User: The target is the T9SS type A sorting domain-containing protein from an Aequorivita species.

Target sequence: DCSLGTNDINEKLFSIYPNPVNEVLVLNGTKNIGKLKTQIYSTEGKILNTQHIDFNNQTSIDVSNLSSGIYFLKIGDESGRVEVKKFVKQ

Starting nanobody, numbered sequentially along the chain: EVQLVESGGGLVQPGGSLRLSCAASGGISSGDIIGWFRQAPGKEREFVAAIYIRTGSTAYADSVKGRFTISADNSKNTAYLQMNSLKPEDTAVYYCAKFDDDNRIDWGQGTLVTVSS

This is the structural model for those sequences.
Amino acid sequence: DCSLGTNDINEKLFSIYPNPVNEVLVLNGTKNIGKLKTQIYSTEGKILNTQHIDFNNQTSIDVSNLSSGIYFLKIGDESGRVEVKKFVKQ
Amino acid sequence: EVQLVESGGGLVQPGGSLRLSCAASGGISSGDIIGWFRQAPGKEREFVAAIYIRTGSTAYADSVKGRFTISADNSKNTAYLQMNSLKPEDTAVYYCAKFDDDNRIDWGQGTLVTVSS
């Protein structure tokens, strides 16, 4: 319970807004991180977009080409951590 | 364990209305997105409408905008799809789905809507 132990290193590090989103999805983080790989998935599991980003604490993802629906944003960092966020495209 | 049960489907004439219900026995949490999807014979399942429970904000497929309205009653763990001005091309099995904060998708078994004269 102290400094190391079983702490959850998969803490949620990112937020996205707005949700629902029209054109630009903002990815916001609480730490400066180096490189990220982002992927957008459909509900059927199809990869619709892949980007490699030099992340500081915020970036914008253009989603204007997606049809209205529900999607997942998968965010992977250099350490191999993965975080997934759901969003609604208007 | 979450079970979603759709109801309210049936046969209706063009121009008619139906209200579908989606009861979530495991509950609806503020971080959930509830969606309605439909699948016509020989076609892929397509998005119809969604509501983000935390804000009540909604989204619709272009084909149903202005005719369909999604809503939720969190006290009853139920989402609704009000379908007005129905057209034969709206004929499909309608499914509800719940997307939770663990990114699990729970699907209902579907309810058939037939729009035919």

Advisor: All structures and outcomes here come from computation, so stronger and weaker refer to predictions rather than measured affinities.

User: With the starting nanobody as the baseline, what does T58F+D100S do?

Advisor: It is predicted to weaken binding, so the baseline stays. Position 58 in CDR2 hydrogen bonds to target Q90 through its backbone, whether it holds threonine or phenylalanine. Position 100 in CDR3 only grazes target K86, before and after. The binder's N103 loses its packing against target F72, but neither change can be singled out as the cause.

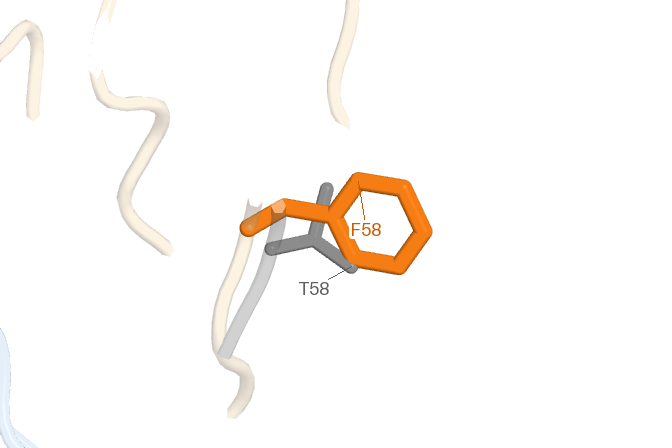
T58F, with no target residue near enough to draw; in close-ups the old side chain is gray, the new one orange and target residues blue. Only one of the repeated predictions is pictured each time, with dashes for its possible hydrogen bonds; some don't hold up in repeat predictions, and the text doesn't count them.

User: What about I33T+N103H?

Advisor: This mutant is expected to be a much weaker binder, and no reliable bound structure emerges. In the baseline, I33 in CDR1 lies against target I70, K86, F87 and V88, while N103 in CDR3 touches target F72 and V84 and hydrogen bonds to the V84 backbone. Smaller, more polar threonine may cover its greasy patch poorly, though histidine could also be responsible.

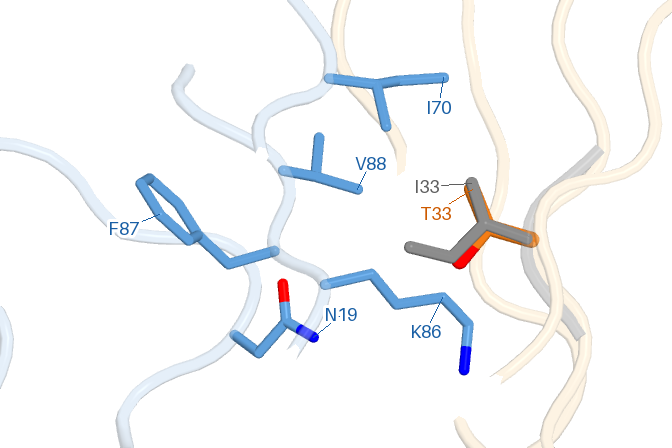
I33T laid onto the baseline's pose, with target N19, I70, K86, F87 and V88.

User: How does R54S+N103M fare?

Advisor: It is predicted to bind more tightly and becomes the baseline. Position 54 in CDR2 makes no lasting target contact as either residue. M103 gives up the hydrogen bond to target V84, but keeps the packing on F72 and V84 and reaches Y41. A flexible, nonpolar side chain plausibly suits that aromatic surface, although a contribution from R54S cannot be excluded.

Elsewhere, the binder's F37 gains contact with target T43, its Y52 packs against and hydrogen bonds to target N19, and its F99 stops packing on target K86.

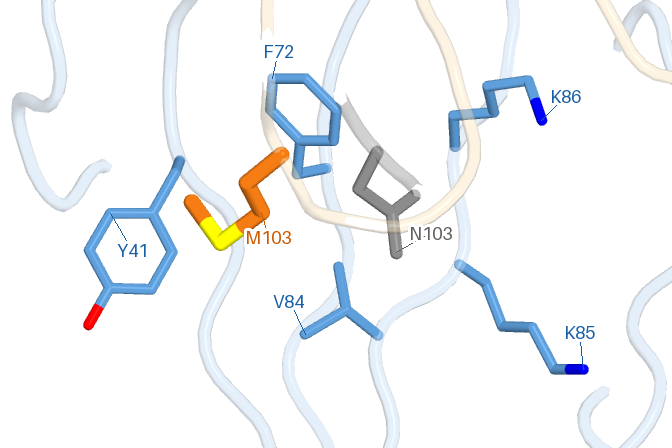
N103M with target Y41, F72, V84, K85 and K86.

User: What happens with F99N on that new baseline?

Advisor: Binding is predicted to weaken greatly. F99 in CDR3 rests on target T43, I70 and F72. Asparagine keeps F72 and adds packing and hydrogen bonds with target K86, but leaves T43 and I70. The binder's F47 also loses target I70, and its Y52 loses target V88. The new polar contacts apparently cannot replace a ring covering hydrophobic surface.

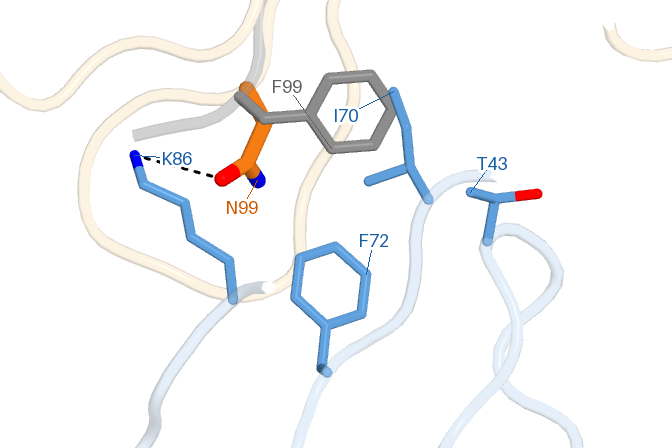
F99N with target T43, I70, F72 and K86.

User: And I105D?

Advisor: The mutant is expected to be a weaker binder. I105 in CDR3 sits against target T43 and F72, whereas aspartate merely brushes T43. A short, charged side chain is probably a poor partner for the F72 ring.

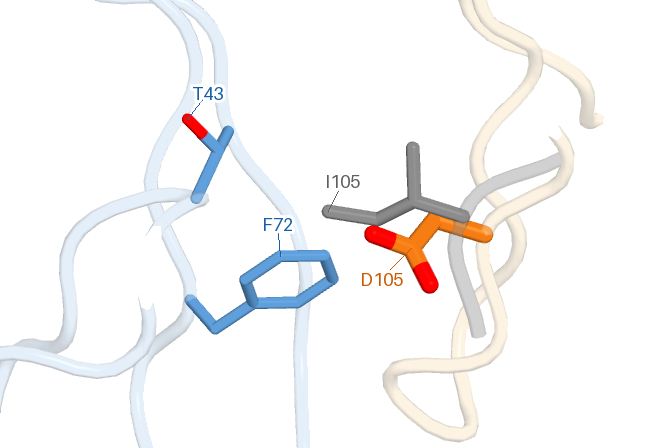
I105D with target T43 and F72.

User: What does G31E+A59T do?

Advisor: Predicted binding is essentially unchanged, and the baseline stays. Position 31 in CDR1 keeps its hydrogen bond to target K86, which uses the binder's backbone and needs no particular side chain. In CDR2, T59 retains alanine's contact with target Q90 and adds V88, while the binder's Y52 loses V88. Both changes may be tolerated, or their effects may cancel.

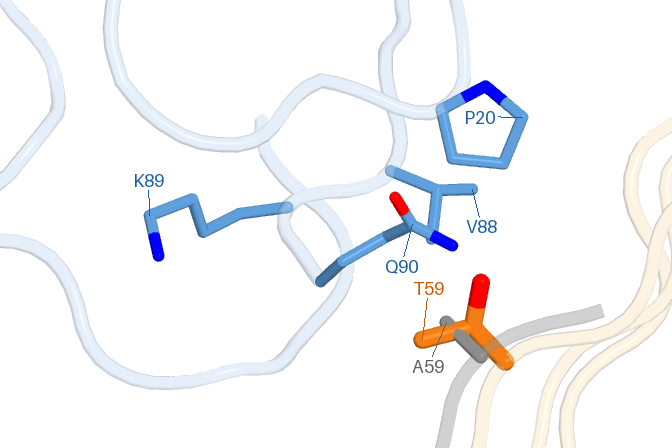
A59T with target P20, V88, K89 and Q90.

User: How does F99L compare with the baseline?

Advisor: It is predicted to bind more weakly. Leucine holds on to target I70 and F72 but no longer reaches T43, and a backbone hydrogen bond gained between the binder's Y60 and target S68 does not make up the difference. The setback is smaller than with asparagine, suggesting that hydrophobic character supplies part of what this site needs and phenylalanine's shape supplies more.

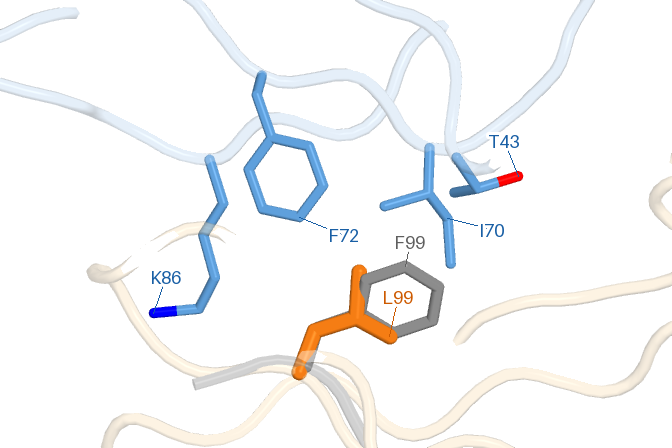
F99L with target T43, I70, F72 and K86.

User: What about D32G+F99E?

Advisor: Together they are predicted to weaken binding sharply. Position 32 in CDR1 hardly meets target K86 either way. E99 touches target F72 and forms a salt bridge with K86, but abandons T43 and I70, and the binder's F37 loses T43 too. The resemblance to F99N suggests that a polar residue at 99 is costly, though glycine may also loosen CDR1.

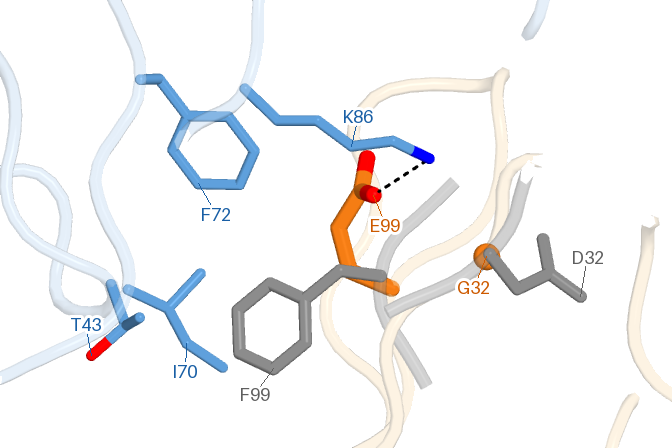
F99E and D32G, with target T43, I70, F72 and K86.

User: What is the outcome for D101L+I105L?

Advisor: A much weaker binder is expected, with no dependable pose. In the baseline, D101 in CDR3 forms a salt bridge with target K86, which uncharged leucine cannot do. At 105, leucine stays hydrophobic but branches differently, which could alter the fit against target T43 and F72. Losing the charge is a plausible cause, but the pair does not isolate it.

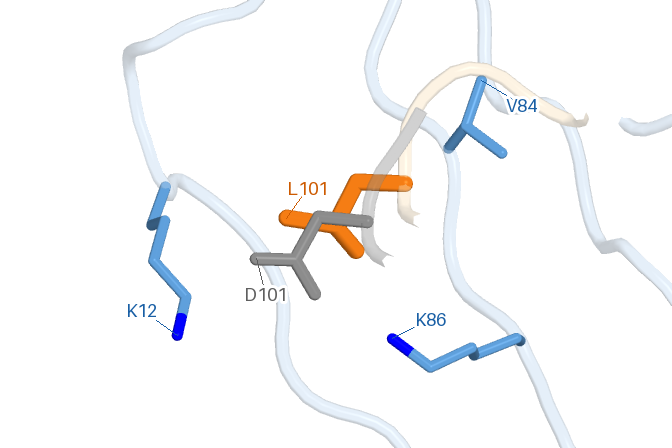
D101L with target K12, V84 and K86.

User: And S57V?

Advisor: This mutant is predicted to bind about as well as the baseline, and it is not carried forward. Serine and valine at this CDR2 position both touch target P20, while the binder's I33 loses contact with target I70. Extra nonpolar bulk here seems to bring no net benefit.

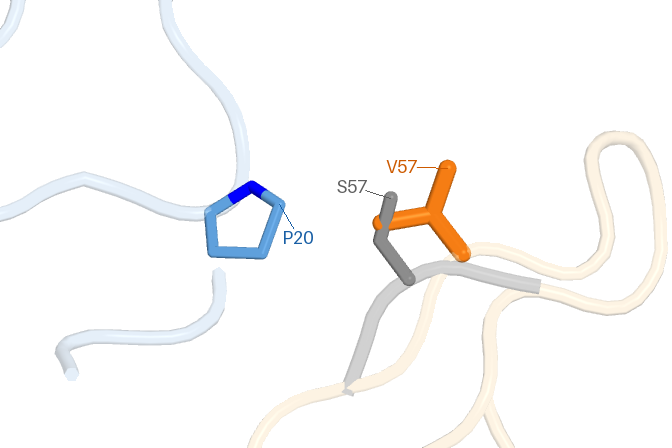
S57V with target P20.

User: What does A50V do?

Advisor: It is predicted to weaken binding greatly. A50 in CDR2 nestles against target I70 and V88, and valine keeps only V88. Nearby, the binder's I33 loses target V88, F47 loses target I70, and A59 loses target Q90. This suggests a tight space, where even a little extra bulk pushes the surfaces apart.

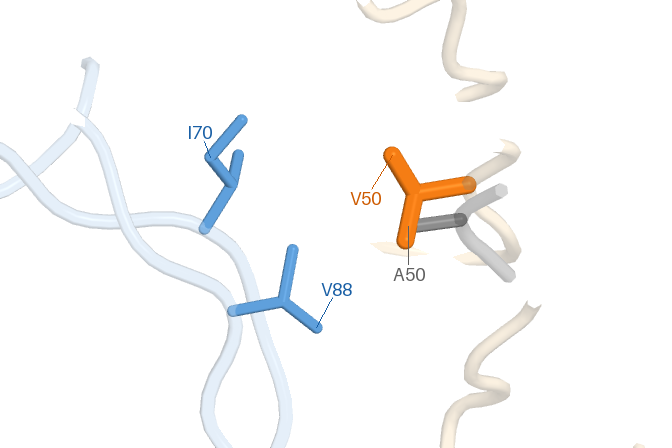
A50V with target I70 and V88.

User: How about A50L+D101E?

Advisor: The mutant is expected to be a far weaker binder, and its placement on the target is uncertain. Leucine puts a still larger side chain where alanine meets target I70 and V88. Glutamate keeps the charge that pairs with target K86, but on a longer arm. Given A50V, crowding at 50 could be enough, so this says little about E101 alone.

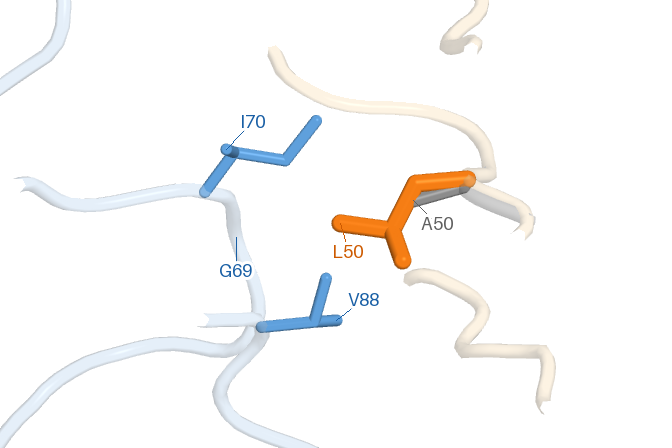
A50L laid onto the baseline's pose, with target G69, I70 and V88.

User: What happens with A59L+F99W?

Advisor: It is predicted to bind much more weakly, and no trustworthy complex is found. Both changes enlarge side chains that already touch the target, A59 at Q90 and F99 at T43, I70 and F72. Tryptophan may be too broad for its site, or leucine too large for its own.

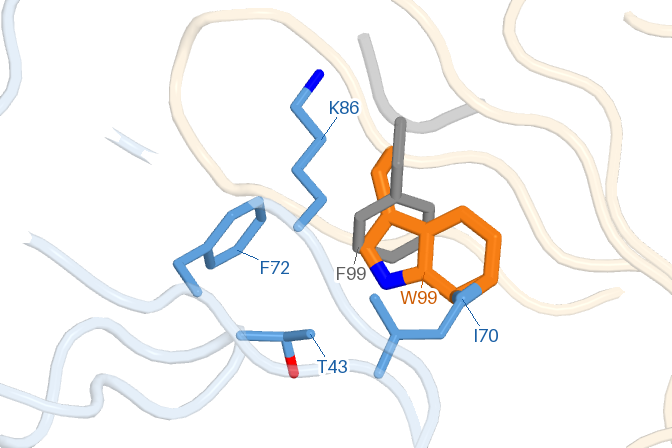
F99W with target T43, I70, F72 and K86.

User: And A50I by itself?

Advisor: Binding is predicted to weaken severely, with no convincing pose. Isoleucine is chemically a natural partner for target I70 and V88, so its size and branching are the likely problem. As with valine, there appears to be too little room where alanine sits.

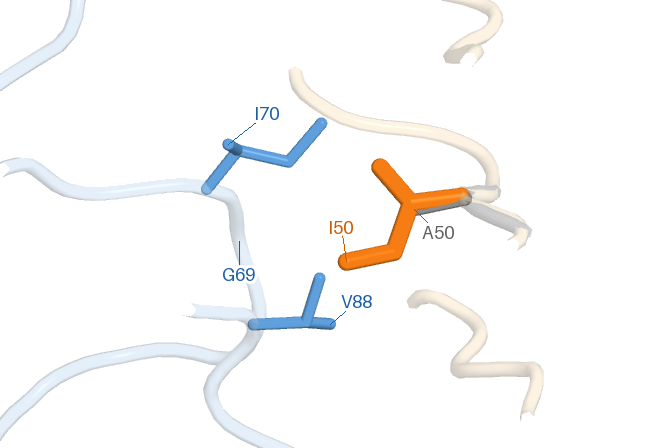
A50I laid onto the baseline's pose, with target G69, I70 and V88.

User: What does Y52R do?

Advisor: A much weaker binder is expected. Y52 in CDR2 lies against target N19, P20 and V88, and hydrogen bonds to N19 and the V88 backbone. Arginine retains only the packing on N19, although the binder's D101 gains a hydrogen bond to the backbone of target K86. A long, charged side chain seems ill suited to the nonpolar surface of P20 and V88.

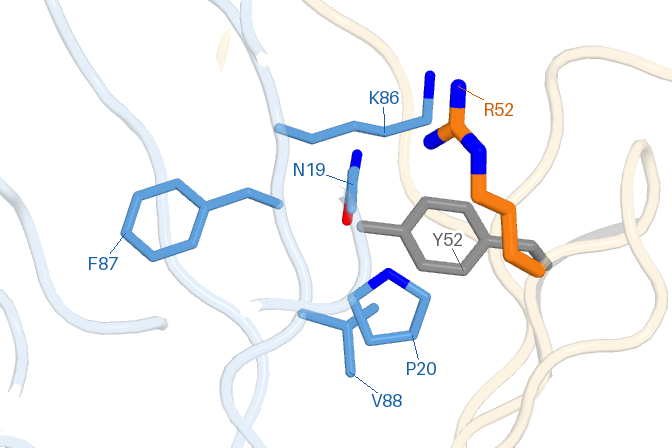
Y52R with target N19, P20, K86, F87 and V88.

User: How does A50M+Y52N fare?

Advisor: The pair is predicted to weaken binding greatly, leaving no reliable bound structure. Methionine is flexible, but much larger than the alanine facing target I70 and V88. Asparagine offers less nonpolar surface than tyrosine to target P20 and V88. Either change could account for the result.

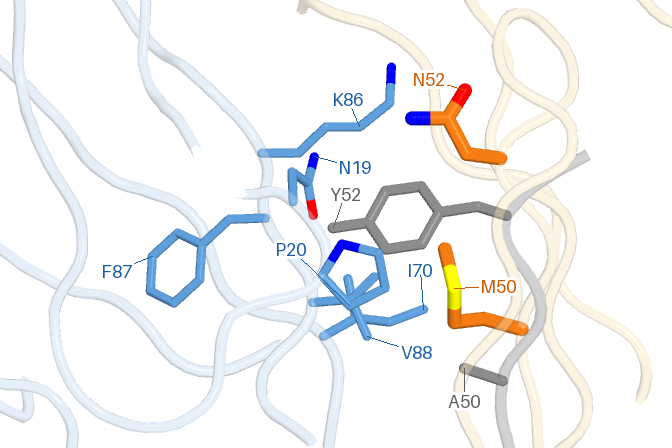
Y52N and A50M, with target N19, P20, I70, K86, F87 and V88.

User: What about Y52I?

Advisor: It is predicted to strengthen binding and becomes the baseline. Isoleucine preserves the packing on target N19, P20 and V88 while giving up tyrosine's hydrogen bonds, so those bonds appear dispensable. Together with Y52R, this suggests that nonpolar packing is what matters here. A compact side chain may fit more comfortably, though the contacts alone do not explain the gain.

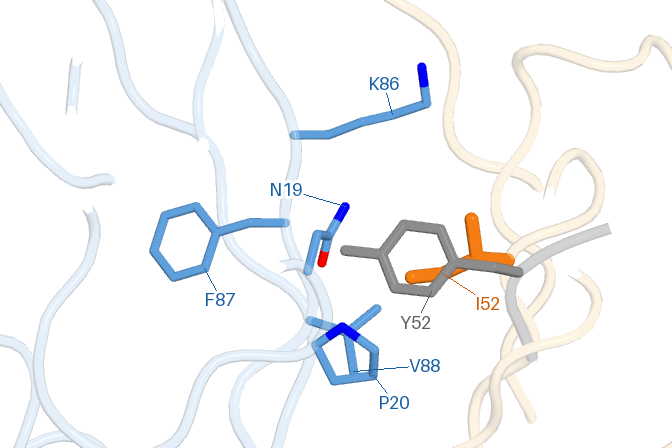
Y52I with target N19, P20, K86, F87 and V88.

User: And A50M+M103F?

Advisor: This mutant is predicted to bind far more weakly than the new baseline, and its pose is unresolved. It again enlarges the residue facing target I70 and V88, and it puts a rigid ring where methionine meets target Y41, F72 and V84. Since every enlargement at 50 accompanies a large predicted loss, F103 cannot be judged separately.

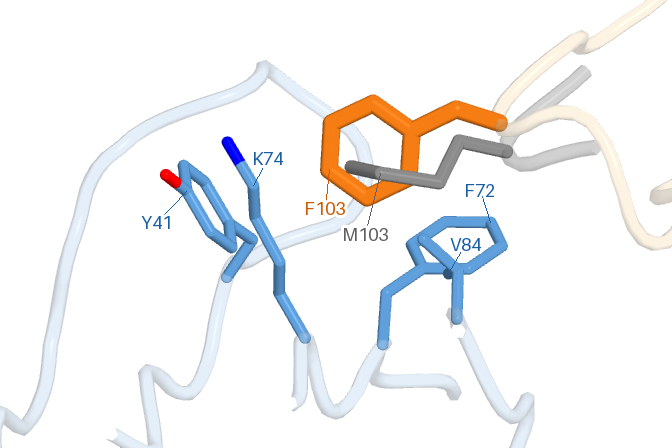
M103F with target Y41, F72, K74 and V84.

User: Which design comes out best overall?

Advisor: The one carrying Y52I+R54S+N103M. It is expected to be a much stronger binder than the starting nanobody, and its interface is modelled with confidence.

Final sequence: EVQLVESGGGLVQPGGSLRLSCAASGGISSGDIIGWFRQAPGKEREFVAAIIISTGSTAYADSVKGRFTISADNSKNTAYLQMNSLKPEDTAVYYCAKFDDDMRIDWGQGTLVTVSS

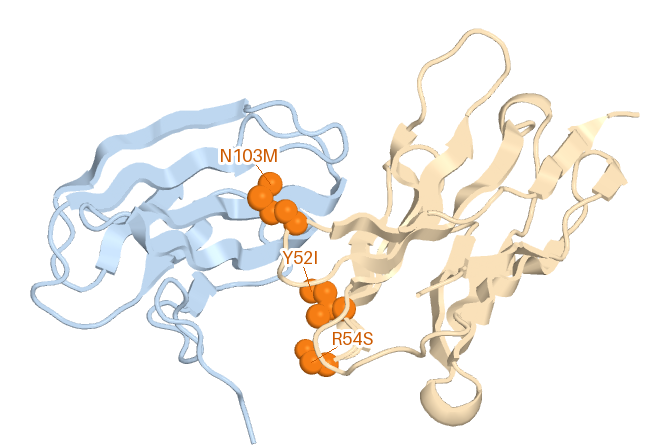
The whole final complex, with the target pale blue, the binder pale orange and the side chains that differ from the start as orange spheres.

User: What does this target want from a binder?

Advisor: The predictions favor well-fitted hydrophobic side chains over the target's strands, around Y41, I70, F72, V84 and V88. In the binder's CDR3, that means phenylalanine at 99 against target T43, I70 and F72, with isoleucine at 105 beside it. Methionine at 103 reaches target Y41, though its predicted benefit is seen only together with R54S. In CDR2, they favor tiny alanine at 50 and isoleucine at 52, the latter against target N19, P20 and V88.

The binder's I33 and framework residues F37 and F47 complete the cover around target I70, while its D101 forms salt bridges with target K12 and K86 in the final model. These look worth keeping, although none is changed on its own. Binder positions 31, 57 and 59 appear to tolerate the changes to glutamate, valine and threonine, respectively, without a clear gain.

The predictions argue against added bulk at 50, polar or smaller residues at 99, and charge such as arginine at 52 or aspartate at 105. In these mutants, new hydrogen bonds and salt bridges do not repay the loss of close nonpolar packing.